Student: The target is acylphosphatase: MRRIRLVIRGVVQGVGFRYSMQHIARGAGATGWVRNVTNGTVEAEVQGDAAAVETVLDWAAKGPRGGVVDGVSMTEMPTTPDESGFEIRRDA
The starting nanobody is: EVQLQASGGGLVQAGGSLRLSCAASGRTIDGLDVAWFRQAPGKEREFVTAIGPITGRASYTDSVKGRFTISRDNAKNTVYLEMNSLKPEDTAVYYCATAENYIRGGRYRPGSFDYWGQGTQVTVSS

Predicted starting complex, target first:
Amino acid sequence: MRRIRLVIRGVVQGVGFRYSMQHIARGAGATGWVRNVTNGTVEAEVQGDAAAVETVLDWAAKGPRGGVVDGVSMTEMPTTPDESGFEIRRDA
Amino acid sequence: EVQLQASGGGLVQAGGSLRLSCAASGRTIDGLDVAWFRQAPGKEREFVTAIGPITGRASYTDSVKGRFTISRDNAKNTVYLEMNSLKPEDTAVYYCATAENYIRGGRYRPGSFDYWGQGTQVTVSS
């Protein structure tokens, strides 16, 4: 069980990024959240077993068809016990 | 900031083995893509192998598959390259490298890496 914080840069807002990530994360069994940030990035926290987290991370590095991902930064985070779901949060 | 120190090169006969080390400081390696590149005289720096964060999935260039193995030792903050069945065409300066950004597997180009270690010379004689 691992948790990562992601900052995703590029043409990543207004292209369905958050909704696609939610779909991928739920399908992989990952929990956490994703949101747009006013500086133009997408930010997320992703928790799950190593395979689930890697699945979401690999997808995030590619992004949805209409977007362009220029980079993904990641930071290890403490896990959250009993977290369920993968949710889209209010913009920051 | 991360610093990398590559070591373990040397002279070996064809068919022999070497183990290279890439020791990291400033950041733990379990959160990093770490790659080995090599540069033979008169050639461009080329991708050899990489180990990713999270699951530690390894990627290899075709010419080294089955002969080279990359691994990570988190306790020593070090990535290893075990090189077996060495051939004269493996002769090169070997470099380890890492990046701030996550790198998708199979897209390991020199321009994707931010931090480079010093090279270590590997020479394979006939």
């Amino acid at each position: 069980m691992r948790r990562i914080r992601l900052v995703i840069r590029g043409v990543v807002q207004g292209v369905g990024f958050r909704y696609s990530m939610q779909h991928i994360a739920r399908g992989a069994g990952a929990t956490g959240w994703v949101r747009n940030v006013t500086n133009g990035t997408v930010e997320a926290e992703v928790q799950g077993d190593a395979a689930a987290v890697e699945t979401v991370l690999d997808w995030a590095a590619k992004g949805p068809r209409g977007g362009v991902v220029d980079g993904v930064s990641m930071t290890e985070m403490p896990t959250t016990p009993d977290e369920s779901g993968f949710e889209i949060r209010r913009d920051a | 900031e991360v610093q990398l120190q590559a070591s373990g090169g040397g002279l070996v006969q064809a068919g022999g083995s070497l183990r290279l080390s890439c020791a990291a400081s400033g950041r733990t390696i379990d959160g990093l893509d770490v790659a080995w590149f090599r540069q033979a005289p008169g050639k461009e720096r080329e991708f050899v192998t990489a180990i990713g964060p999270i699951t530690g999935r390894a990627s290899y260039t075709d010419s080294v598959k089955g002969r080279f193995t990359i691994s990570r030792d988190n306790a020593k903050n070090t990535v290893y390259l075990e090189m077996n069945s060495l051939k004269p065409e493996d002769t090169a300066v070997y470099y380890c490298a890492t990046a701030e950004n996550y790198i998708r597997g199979g897209r390991y180009r020199p321009g994707s890496f931010d931090y480079w270690g010093q090279g270590t010379q590997v020479t394979v004689s006939s």

Tutor: Every structure and binding outcome here is a computed prediction, with nothing measured in an assay.

Student: Numbering the nanobody sequentially, will the target be bound less tightly after I to V at position 54?

Tutor: No, about equally tightly, as predicted. In CDR2, valine keeps isoleucine's backbone hydrogen bond to target R2 and its packing against A50, V53, E54 and M74, though binder N101 loses touch with target V72. The starting design remains the parent.

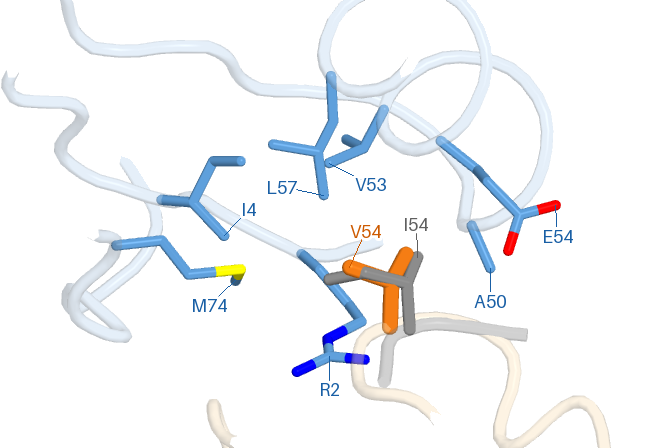
I to V at position 54 near target R2, A50, V53, E54 and M74, with the old side chain gray, the new orange and target residues blue. These views use one predicted model apiece and draw its polar contacts as dashes; the description keeps to bonds found in a majority of the models.

Student: Does P to N at position 53 give better affinity than the parent has?

Tutor: No, poorer predicted affinity, and the variant cannot be placed reliably. This CDR2 proline only grazes target E54 and M74, so its value may lie in stiffening the loop.

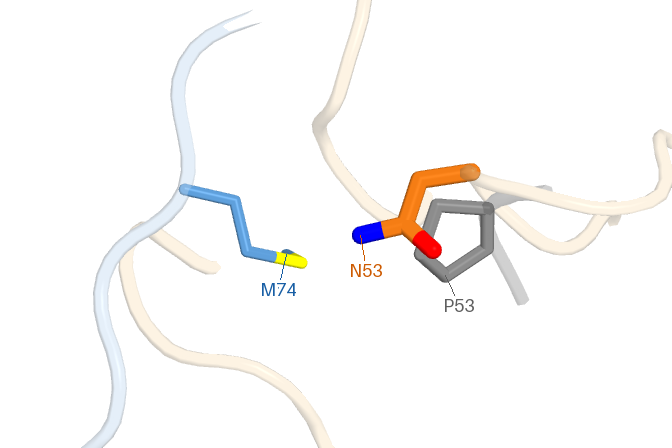
P to N at position 53, beside target M74.

Student: Does Y to V at position 102 make this a weaker binder?

Tutor: Yes, a far weaker one in the model, with no dependable docking. This CDR3 tyrosine lies against target helix residues L57, D58 and A61, hydrogen-bonds to D58, and pairs backbones with strand residue V72. Valine probably cannot span helix and strand that way.

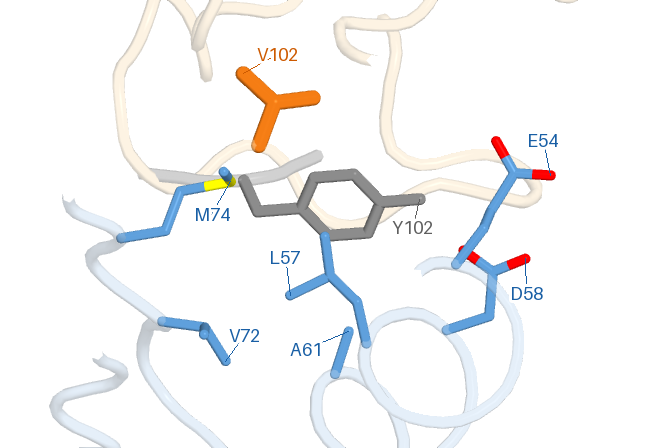
Y to V at position 102, laid onto the parent's pose near target L57, D58, A61 and V72.

Student: Does the variant with G to A at position 105 bind more tightly than the parent?

Tutor: Yes, it is predicted to bind more tightly, and it becomes the parent. Neither residue touches the target steadily, so contacts don't explain the gain. Alanine may restrain CDR3, being less flexible than glycine.

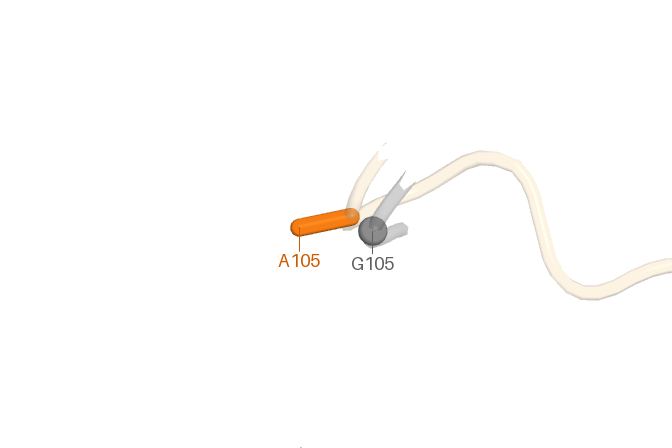
G to A at position 105, with no target residue close enough to draw.

Student: Tell me whether Y to L at position 102 affects binding.

Tutor: It seems to: predicted binding weakens greatly, and no trustworthy pose emerges. In this parent, tyrosine also reaches target M74. Leucine is hydrophobic, but lacks the flat ring and the hydroxyl, which probably both help.

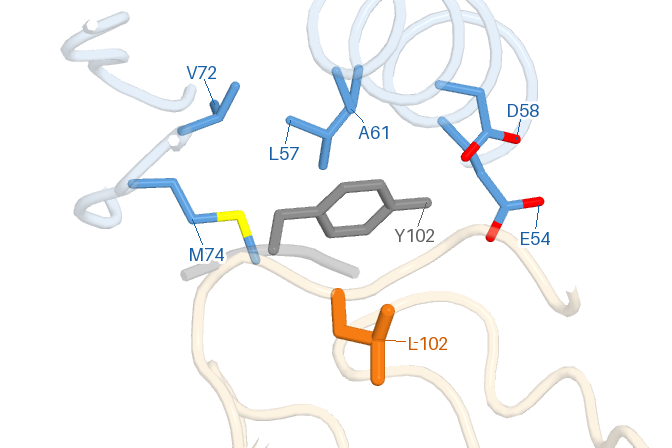
Y to L at position 102, laid onto the parent's pose near target L57, D58, A61, V72 and M74.

Student: Does T to R at position 55 reduce binding?

Tutor: Yes, it reduces predicted binding. This CDR2 threonine nestles against target helix residues A50 and E54 and hydrogen-bonds to E54. Arginine keeps A50 and forms a salt bridge with E54, but no longer packs against it, while binder I54 loses target V53. A close fit apparently matters more than complementary charge.

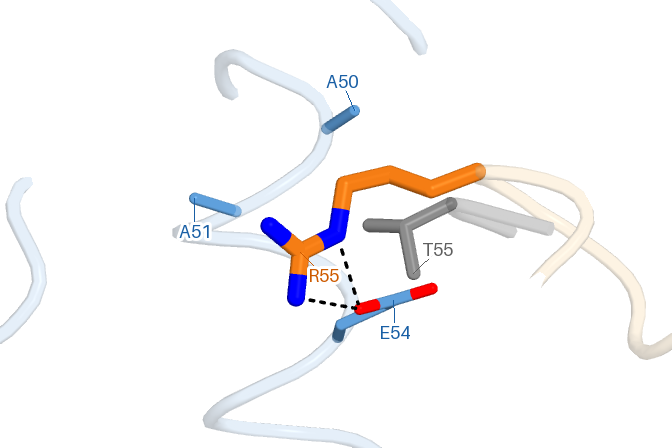
T to R at position 55, near target A50, A51 and E54.

Student: Will the target be bound less tightly after G to L at position 31?

Tutor: No, more tightly by prediction, so this is the new parent. The CDR1 glycine only brushes target M74, whereas leucine rests on strand residues T75 and E76. Binder D30 gains a salt bridge with target R2. Binder I54 picks up target I4 but loses V53, E54 and its hydrogen bond to R2. The added strand contacts plausibly outweigh those losses.

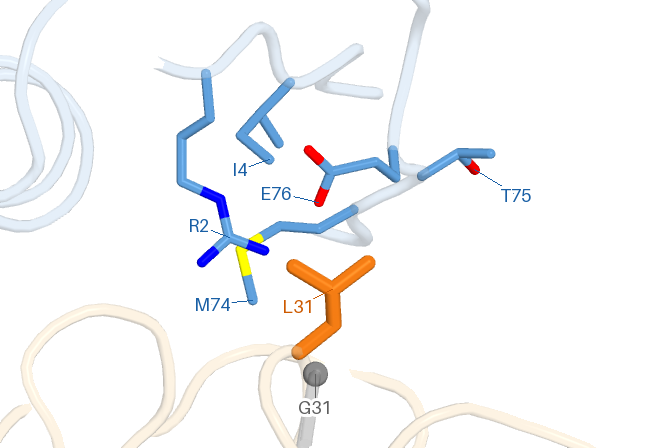
G to L at position 31, near target R2, M74, T75 and E76.

Student: On this parent, does I to V at position 54 give better affinity?

Tutor: No, poorer computed affinity. Isoleucine now touches target I4 and A50; the shorter valine trades I4 for V53, and binder D30 ends up near the like-charged target E76. A mutation that was neutral earlier can become costly once its surroundings shift.

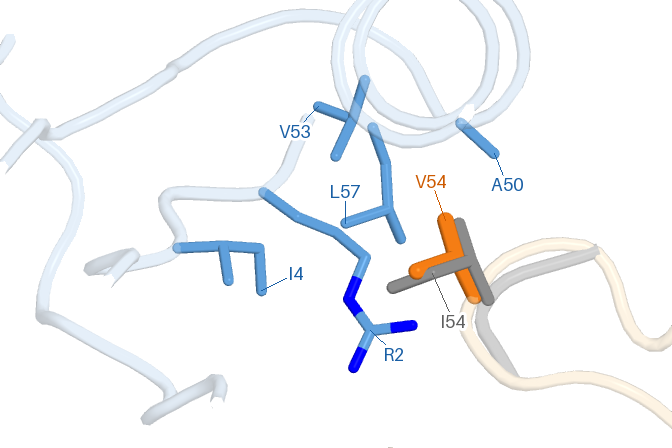
I to V at position 54, near target I4, A50 and V53.

Student: Does L to H at position 31 make it a weaker binder?

Tutor: Yes, a weaker binder in the prediction. Histidine lies against target M74 instead of T75 and E76, and binder D30's salt bridge with target R2 disappears. Binder P53 and I54 gain backbone hydrogen bonds to R2, and I54 regains target V53, but that apparently fails to replace what leucine provides.

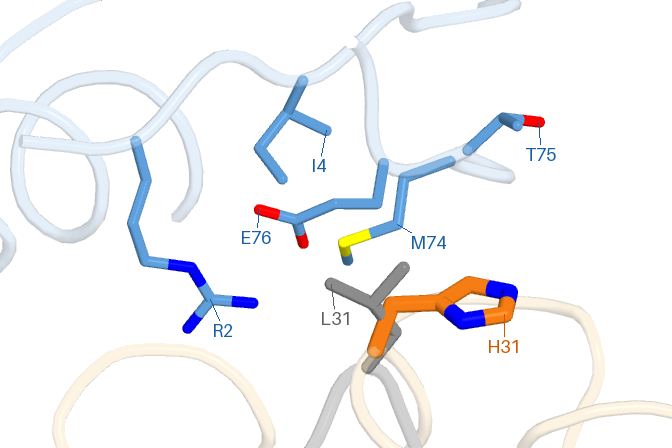
L to H at position 31, near target M74, T75 and E76.

Student: Does the variant with D to Y at position 30 bind more tightly?

Tutor: No, predicted binding is essentially unchanged, and the parent stays. Tyrosine leans on target R2 in place of the salt bridge, while binder L31 adds target M74 and binder I54 adds target V53. Packing seems able to substitute for the charge pair.

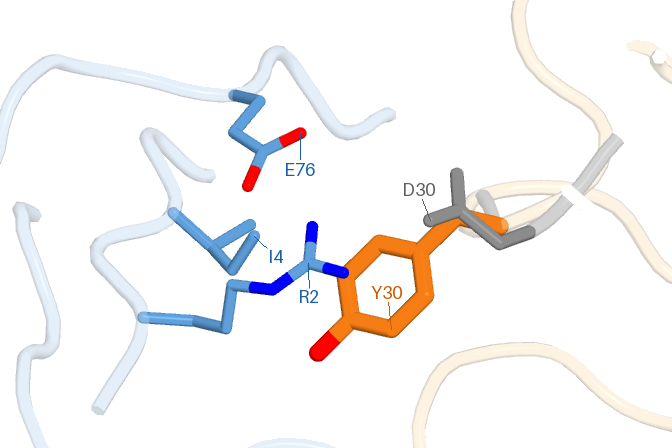
D to Y at position 30, near target R2, I4 and E76.

Student: Tell me whether R to Y at position 104 affects binding.

Tutor: It doesn't appear to in the model, so arginine stays. Both side chains in this CDR3 position cover target A61 and K62. Tyrosine adds contact with D58 and a hydrogen bond to K62, while binder D30 approaches target E76's negative charge. More contacts need not mean a better design.

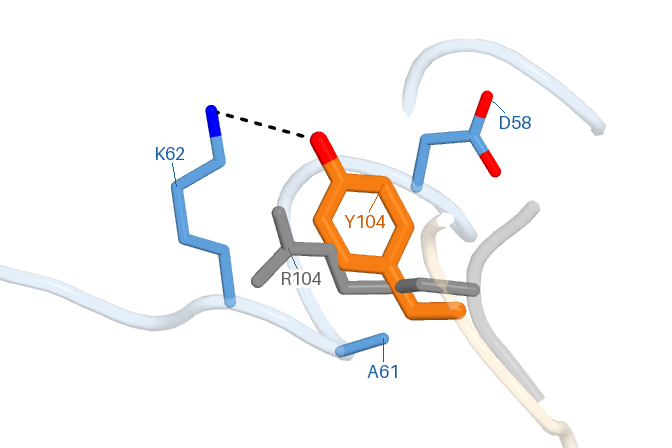
R to Y at position 104, near target D58, A61 and K62.

Student: Does Y to I at position 102 reduce binding?

Tutor: Yes, it is expected to reduce it. Isoleucine keeps the backbone pairing with target V72 and packs against L57, V72 and M74, but gives up A61 and D58, including that hydrogen bond. All three aliphatic replacements fall short, suggesting that tyrosine's reach and polar tip matter.

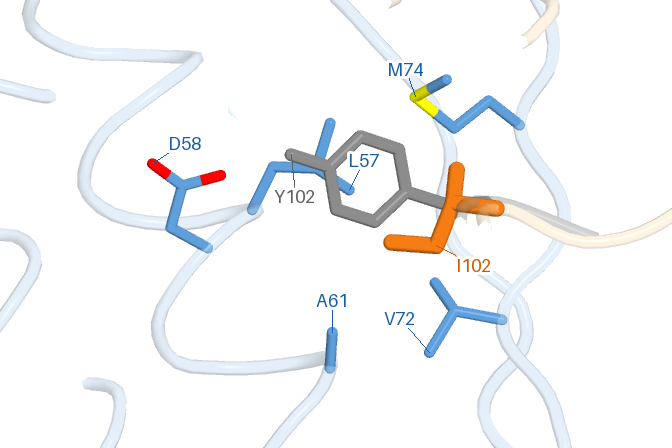
Y to I at position 102, near target L57, D58, A61, V72 and M74.

Student: Will the target be bound less tightly after T to D at position 55?

Tutor: Yes, much less tightly, as modelled. Aspartate still touches target E54, but loses A50 and replaces the hydrogen bond with a like-charge pairing. That repulsion probably dominates, even though binder L31 gains contact with target I4.

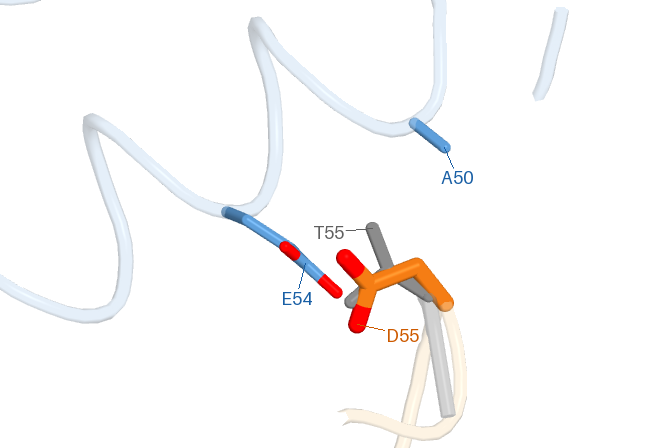
T to D at position 55, beside target A50 and E54.

Student: Does E to K at position 100 give better affinity?

Tutor: No, about equal predicted affinity, so glutamate stays. Either residue in this CDR3 position only skims target V72 and S73, which may be why reversing the charge matters so little.

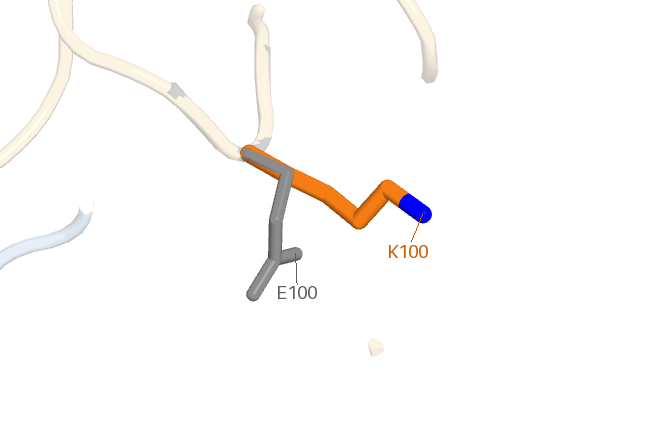
E to K at position 100, with no target residue close enough to draw.

Student: Does T to H at position 55 make it a weaker binder?

Tutor: Yes, it is predicted to be far weaker. Histidine loses both the packing and the hydrogen bond with target E54, and hardly reaches A50. With arginine and aspartate also worse, this site seems to suit a compact, neutral hydrogen-bond donor.

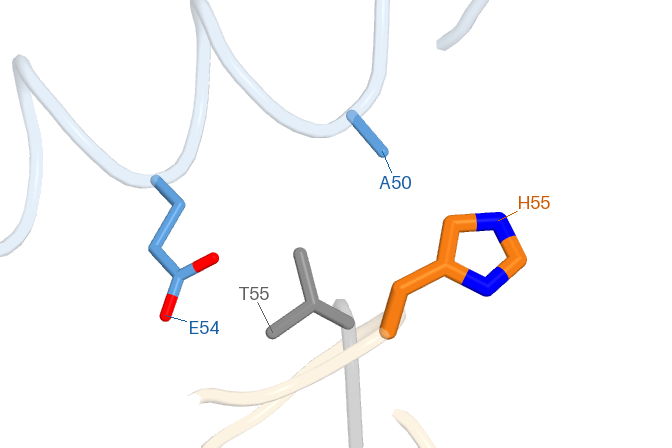
T to H at position 55, beside target A50 and E54.

Student: Does the variant with G to R at position 52 bind more tightly than the parent?

Tutor: Yes, more tightly in the prediction, and it becomes the parent. This CDR2 glycine has no lasting target contact, while arginine forms a salt bridge with target D58. Binder R57 gives up D58 but keeps its bridge to target E54. Binder Y102 loses target A61, and binder D30 nears target E76. Giving each helix acid its own arginine may outweigh those costs.

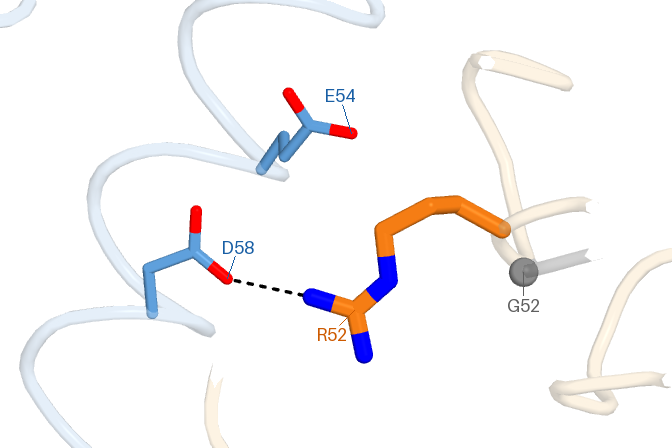
G to R at position 52, near target E54 and D58.

Student: Which design is best overall?

Tutor: That last variant, which combines G to A at position 105, G to L at position 31 and G to R at position 52. It is predicted to bind far better than the starting design, with a confidently modelled interface.
Its sequence is: EVQLQASGGGLVQAGGSLRLSCAASGRTIDLLDVAWFRQAPGKEREFVTAIRPITGRASYTDSVKGRFTISRDNAKNTVYLEMNSLKPEDTAVYYCATAENYIRAGRYRPGSFDYWGQGTQVTVSS

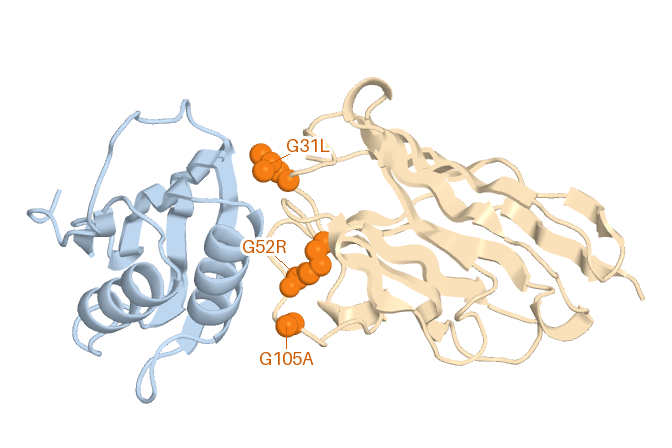
The final complex, with the target pale blue, the binder pale orange and side chains that differ from the start as orange spheres.

Student: What does this target want from a binder?

Tutor: The predictions favor a binder spanning the target's helix and neighboring strands. Along the helix, they favor binder Y102 against target L57 and D58, its backbone paired with strand residue V72; a small hydroxyl-bearing T55 against target A50 and E54; and arginines at binder positions 52 and 57 facing target D58 and E54.

Toward the strands, they favor hydrophobic side chains, with binder L31 on target T75 and E76 and binder I54 reaching target I4. Binder N101 hydrogen-bonds to target R9, though no variant tests it. Proline at binder position 53 and alanine at 105 are preferred, perhaps for loop shape, while positions 30, 100 and 104 tolerate the replacements tried.

In the binder, the predictions argue against aliphatic residues at 102, bulky or acidic ones at 55, asparagine at 53, histidine at 31, and shortening I54 once L31 is present.